Side-chain substitutions in a minibinder for a phage head-tail joining protein

The target was the head-tail joining protein of an Escherichia phage.

Target sequence: MADFDNLFDEAMSRADGAIRGVMGTEAKVMSGTLSGATLVGVFDDPENIGYAGAGIRVEGTSPTLFVKTSTVSQLQRMDTLTINGRQFWVDRVGPDDCGSCHIWLGNGTPPASSRRR

Starting binder sequence: SVVSRIRRRLRAALADPAAHLPGPPARFEFVAPDGERRTVVLSVRRLSDDRYEVRLTVTAPDKRRTLTFVVPRRRRRQ

This is the structural model for those sequences.
């Protein structure tokens, strides 16, 4: 079990790097401890709403950023990011899986909620 | 997410010791940060008992990027 896990984890980690290399983009952290840092991740927006007349459309699935876990250890909920000139906020940093994780994002400015979800 | 689906397909291929010939290439779509839809084609081909070739091709209307790499498939040691 341990040998399989190590080799499998290495293979998946290597594949994840390739995925980020061909599909990834830069995200700039705009607040919090990591402010100023640049992250590399695969951005997935199931509803990419442009500003041409329909800027308020919302679907049930949030945008995500698939990153190397070690680069986001200090990223926290409500931190803000800029990706391709658009602002997002961190809703949740998902669990590590073979050295990678998903960050779940909200569009625009963080909510005015007084407590976490 | 599209990455989760890609990773799941890859995990299945890498875990299959009988994967002598890969199944048909898997296709995925995602929307890049610039708003453009992109197609990802994943194919996995067994090269030997211990090695797999993974090919990821991302296609947009005006460009294409391909990354090919080889990963070990060794399942278990004593």
């Amino acid at each position: 079990m341990a040998d399989f896990d190590n080799l499998f984890d290495e293979a998946m980690s290597r594949a994840d790097g390739a995925i980020r290399g061909v599909m990834g983009t830069e995200a700039k952290v705009m607040s919090g401890t990591l402010s100023g840092a640049t992250l590399v991740g695969v951005f997935d927006d199931p509803e990419n709403i442009g500003y041409a007349g329909a800027g308020i459309r919302v679907e049930g699935t949030s945008p995500t950023l698939f990153v190397k876990t070690s680069t986001v250890s200090q990223l926290q909920r409500m931190d803000t990011l800029t990706i391709n000139g658009r602002q997002f906020w961190v809703d949740r940093v998902g669990p590590d899986d073979c050295g990678s994780c998903h960050i779940w994002l909200g569009n625009g400015t963080p909510p005015a909620s007084s407590r976490r979800r | 997410s599209v990455v989760s689906r890609i990773r799941r397909r890859l995990r299945a291929a890498l875990a299959d010791p009988a994967a002598h010939l890969p199944g048909p290439p898997a296709r995925f779509e995602f929307v890049a940060p610039d708003g453009e839809r992109r197609t990802v084609v994943l194919s996995v081909r067994r090269l030997s008992d211990d090695r797999y070739e993974v090919r990821l091709t991302v296609t947009a209307p005006d460009k294409r990027r391909t990354l090919t790499f080889v990963v070990p498939r060794r399942r278990r040691r004593q």

All structures and changes in binding were predicted by computation, and none was confirmed experimentally.

The first candidate combined R7M, A32F and L67Y, and was predicted to bind far more weakly than the starting design. In the binder's helix, Arg7 had formed salt bridges with target Asp16 and Asp97. Methionine cannot pair with these acids, and it lay against target Met23, Val42, Phe66 and His102 in a different binding pose. On the binder's strands, Phe32 reached target Met23 and Tyr67 kept the leucine's contacts. No single substitution could be blamed, and none was retained.

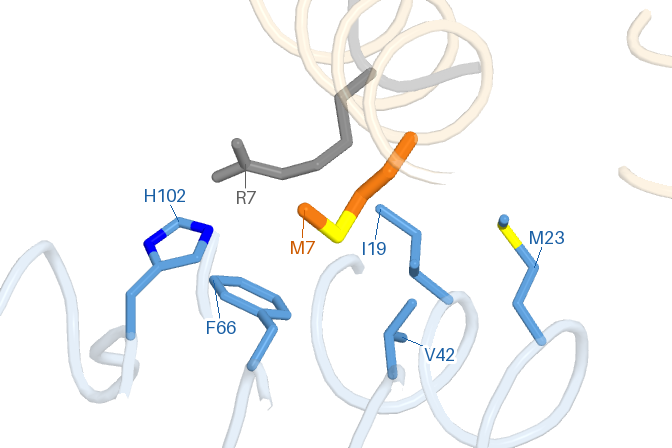
R7M near target Met23, Val42 and Phe66, with the old binder overlaid on the new pose, the old side chain gray, the new one orange and target residues blue. Here and below, any dashes link polar atoms that lie close in one sampled model; a bond that most other predictions lack is treated as absent in the text.

With V3A, R76P and R77P, predicted binding was essentially unchanged. Val3, in the binder's helix, had touched target Ile19, Val42 and Phe66. Alanine kept only Phe66, but binder Val2 and Ile6 gained hydrophobic contacts, perhaps compensating. In the binder's tail, Pro76 met target Leu7. The starting design stayed in place.

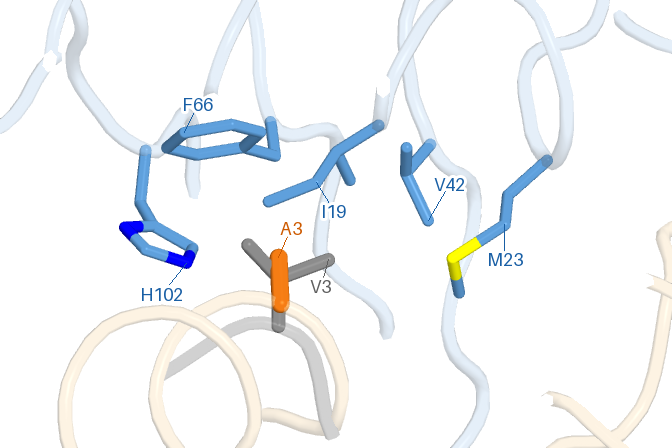
V3A beside target Ile19, Val42 and Phe66.

Pairing V3A with F30H gave stronger predicted binding. On the binder's first strand, Phe30 had rested on target Met23. Histidine preserved that contact, added target Val42 and formed a hydrogen bond to the backbone of target Phe43, which a phenyl ring cannot do. Binder Ala3 behaved as before, so this bond is a plausible explanation, although F30H was never tested alone. The candidate became the best design so far.

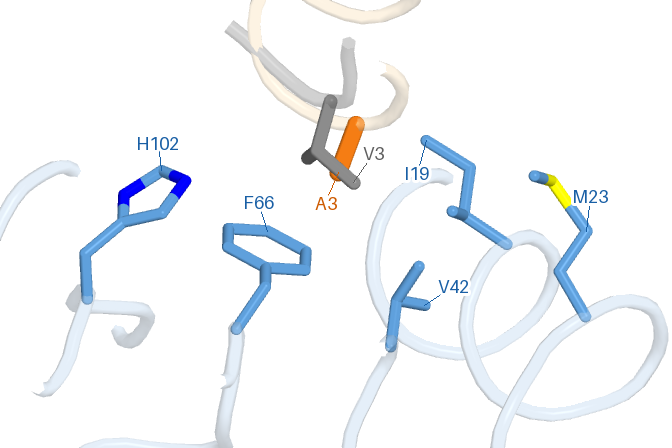
V3A with target Ile19, Met23, Val42 and Phe66.

S4A and K63Q left predicted binding about the same and were set aside. Removing the hydroxyl of Ser4, in the binder's helix, cost a hydrogen bond to target His102, suggesting that this bond was dispensable. Position 63, on the binder's fourth strand, made no lasting contact with either side chain.

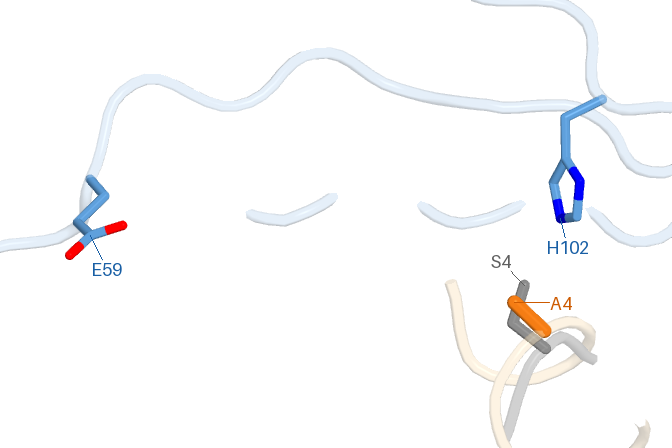
S4A near target Glu59 and His102.

The candidate carrying R7F, L10W and R75Q was predicted to bind far worse and was dropped. It replaced the salt-bridging Arg7 and nearby Leu10 with bulky aromatics on one face of the binder's helix, and removed a charge from the tail. The rings may have crowded the interface, but the binder could not be placed reliably, so the new contacts were unknown.

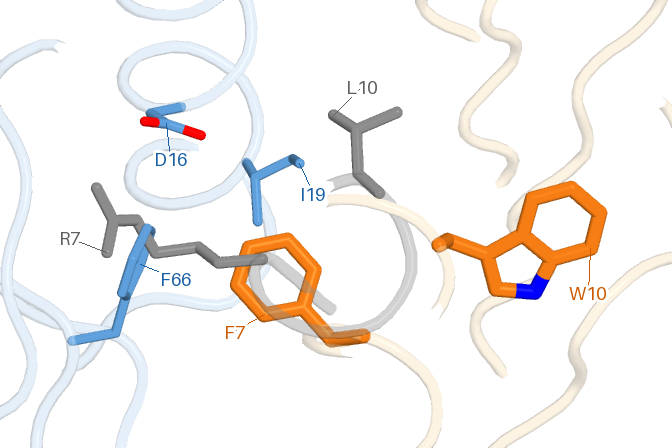
R7F and L10W with target Asp16, Ile19 and Phe66, the old binder superimposed on the new pose.

After R7E, A15H and E29D, predicted binding was roughly unchanged. Binder Glu7 put a negative charge near target Asp16 and Asp97, and binder Arg11 also lost its salt bridge to the latter. Meanwhile binder His15, Leu14 and Pro72 gained contacts with target Phe8, which may have offset the repulsion, and binder Asp29 stayed off the interface. The salt bridges thus appeared not to be essential in this combination, which was not kept.

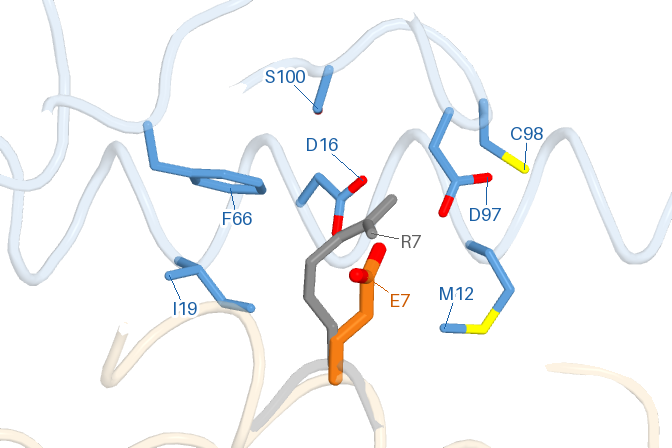
R7E among target Met12, Asp16, Phe66 and Asp97.

S43E, L56I and R65V made no appreciable difference to predicted binding. On the binder's third strand, Ile56 held target Ile19 and Val22 but lost Ala18. On the fourth, Val65 gave up the arginine's contact with target Val22 and its hydrogen bond to the backbone of Gly21. Binder Glu43 lay clear of the target. Gains elsewhere, including a hydrogen bond from binder Arg37 to target Tyr51, possibly balanced the losses. The best design so far stood.

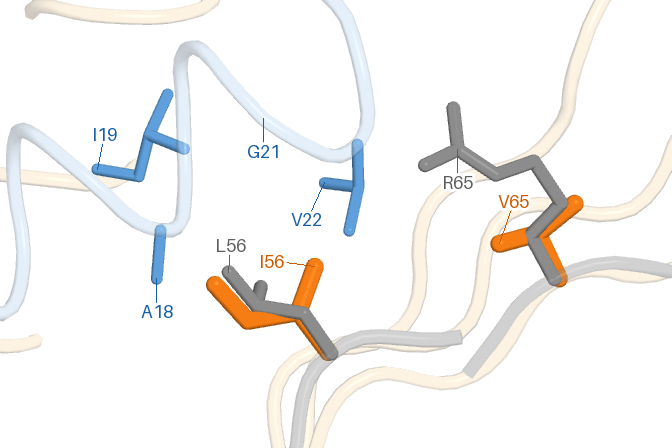
L56I and R65V beside target Ala18, Ile19, Gly21 and Val22.

A candidate with D34S, R38N and R77Y was predicted to bind about as tightly as the best design so far and was not adopted. Arg38, on the binder's second strand, had donated a hydrogen bond to the backbone of target Met23, which the shorter asparagine did not reach. The two loop substitutions added no contacts, while binder Arg5 gained a salt bridge with target Glu59.

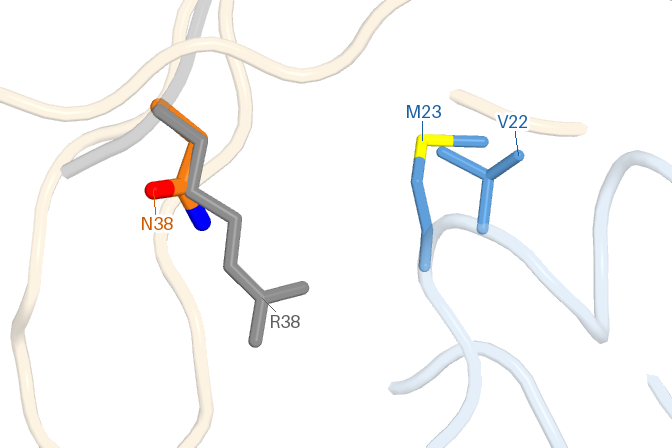
R38N near target Val22 and Met23.

With G23R, V58L and K63Q, predicted binding improved, and all three were carried forward. On the binder's third strand, Val58 had touched target Val22, and the longer leucine reached Met23 as well. Neither binder Arg23, in a loop, nor Gln63 engaged the target consistently. Fuller coverage of the target's hydrophobic helix is a reasonable inference, though V58L was not isolated.

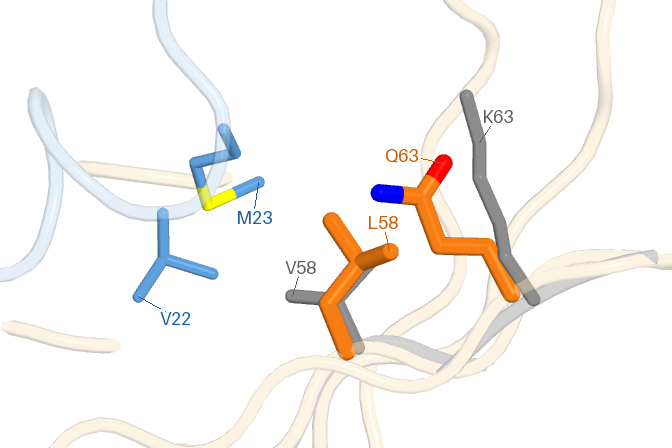
V58L and K63Q with target Val22 and Met23.

S4H, D34L and L56V greatly reduced predicted binding and were discarded. Binder Ser4 had bonded to target His102, Asp34 had grazed target Asn84, and Leu56 had covered target Ala18 and Ile19. A larger residue in the helix or a shorter one in the strand might have disturbed the fit, but no dependable model of the complex emerged to show the cause.

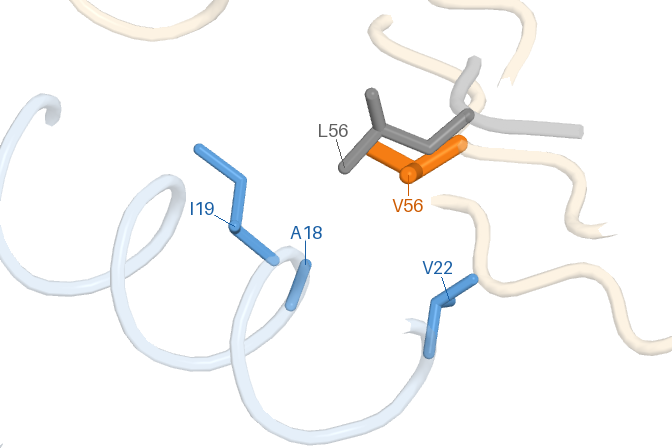
L56V beside target Ala18, Ile19 and Val22.

With R46Q, V71P and R77P, the binder was predicted to bind far more tightly, and this became the best design so far. None of the new residues touched the target persistently, and loop position 71 lost its contact with target Ala11. Elsewhere, binder Leu58 gained target Ala18 and Ile19, and binder Arg38 settled against target Met23, while other contacts lapsed. The prolines may have restricted the tail's movement, but the contacts did not explain so large a gain.

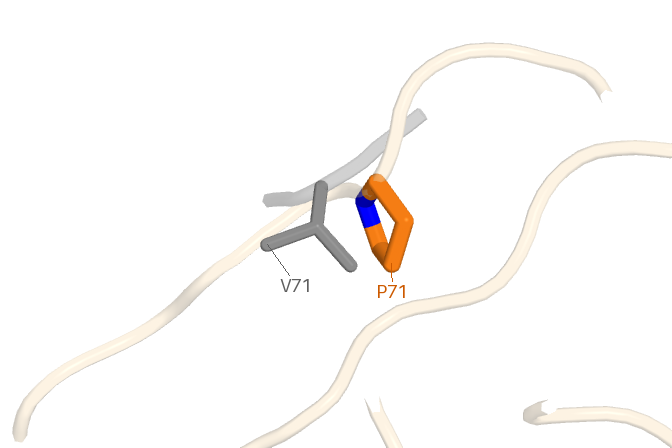
V71P with the old binder overlaid on the new pose and no target residue near enough to draw.

S1T, H30K and F69L gave weaker predicted binding and were not retained. Binder Thr1 and Lys30 preserved their predecessors' contacts, the lysine adding a salt bridge to target Asp44, and Leu69 on the fourth strand added target Arg14. However, hydrogen bonds from binder Val2 to target Asp44 and from binder Ser4 to target His102 disappeared. A less secure start to the helix may have outweighed the new ion pair.

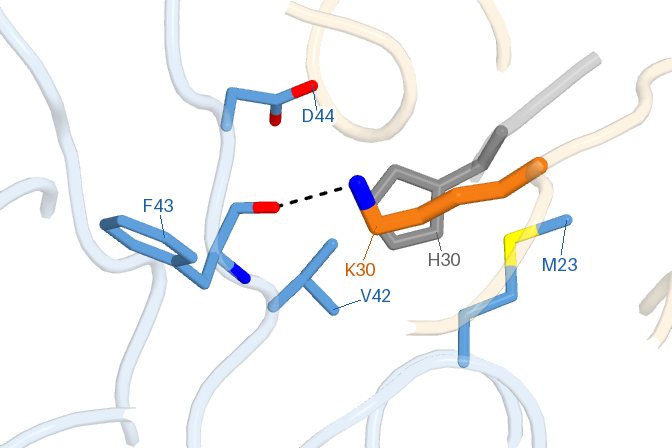
H30K among target Met23, Val42, Phe43 and Asp44.

After L10Y and D34L, predicted binding was about level, so neither was kept. Tyr10, in the binder's helix, maintained contact with target Met12 and extended to Ala15. Binder Leu34 leaned on target Asn84, but the adjacent binder Pro33 lost its backbone hydrogen bond to that residue and its contacts with target Thr25 and Ile83. The gains and losses may have cancelled.

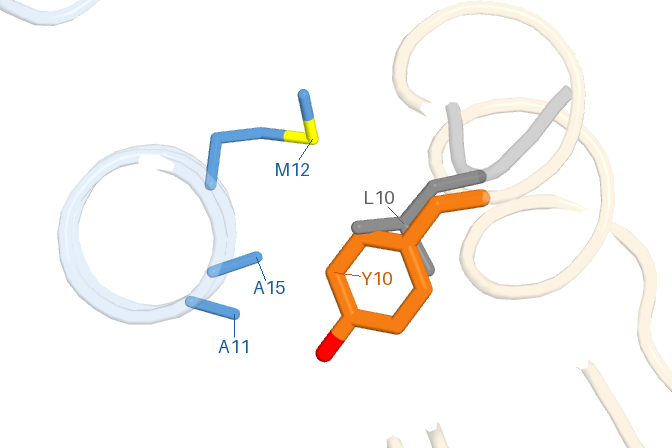
L10Y near target Ala11, Met12 and Ala15.

The candidate bearing V2F, R37Q and L56I was predicted to bind more weakly and was dropped. At the start of the binder's helix, Phe2 added target Val42 to the existing Met23 contact, while binder Ile6 and His30 lost their hold on that methionine, as though displaced by the ring. Binder Gln37 and Ile56 made no stable contact, and their share in the result was unresolved.

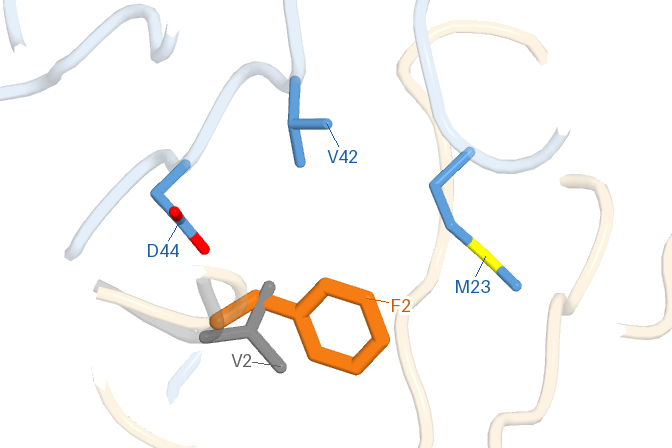
V2F beside target Met23, Val42 and Asp44.

The best design overall carried V3A, G23R, F30H, R46Q, V58L, K63Q, V71P and R77P. It was predicted to bind far more tightly than the starting design, with a confidently modelled interface.

Final binder sequence: SVASRIRRRLRAALADPAAHLPRPPARFEHVAPDGERRTVVLSVRQLSDDRYEVRLTLTAPDQRRTLTFVPPRRRRPQ

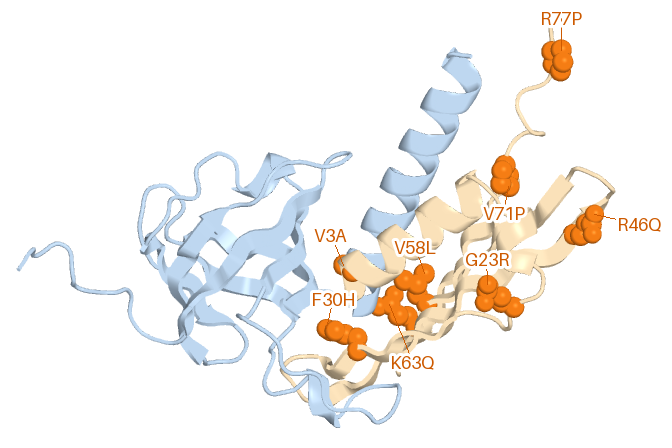
The final complex, with the target pale blue, the binder pale orange and side chains that differ from the start as orange spheres.

The predictions favor a binder that covers the target's hydrophobic helical surface from Phe8 to Met23. Binder Ile6, Leu10 and Leu14 supplied nonpolar contacts from the helix, and Val40, Leu58, Leu67 and Phe69 did so from the strands, while alanine sufficed at position 3. Around this surface, the predictions favor hydrogen bonds from binder His30 to the backbone of target Phe43, and from the backbones of binder Val2 and Pro33 to target Asp44 and Asn84, respectively. Arginines at binder positions 7 and 11 suited the target's acidic patch at Asp16 and Asp97, although one candidate tolerated glutamate at 7.

The predictions argue for caution with hydrophobic replacements at binder position 7, phenylalanine at 2, histidine at 4, tryptophan at 10, lysine at 30 and valine at 56, though each was seen only alongside other substitutions. They favor preserving the surrounding interface over adding a local contact at its expense.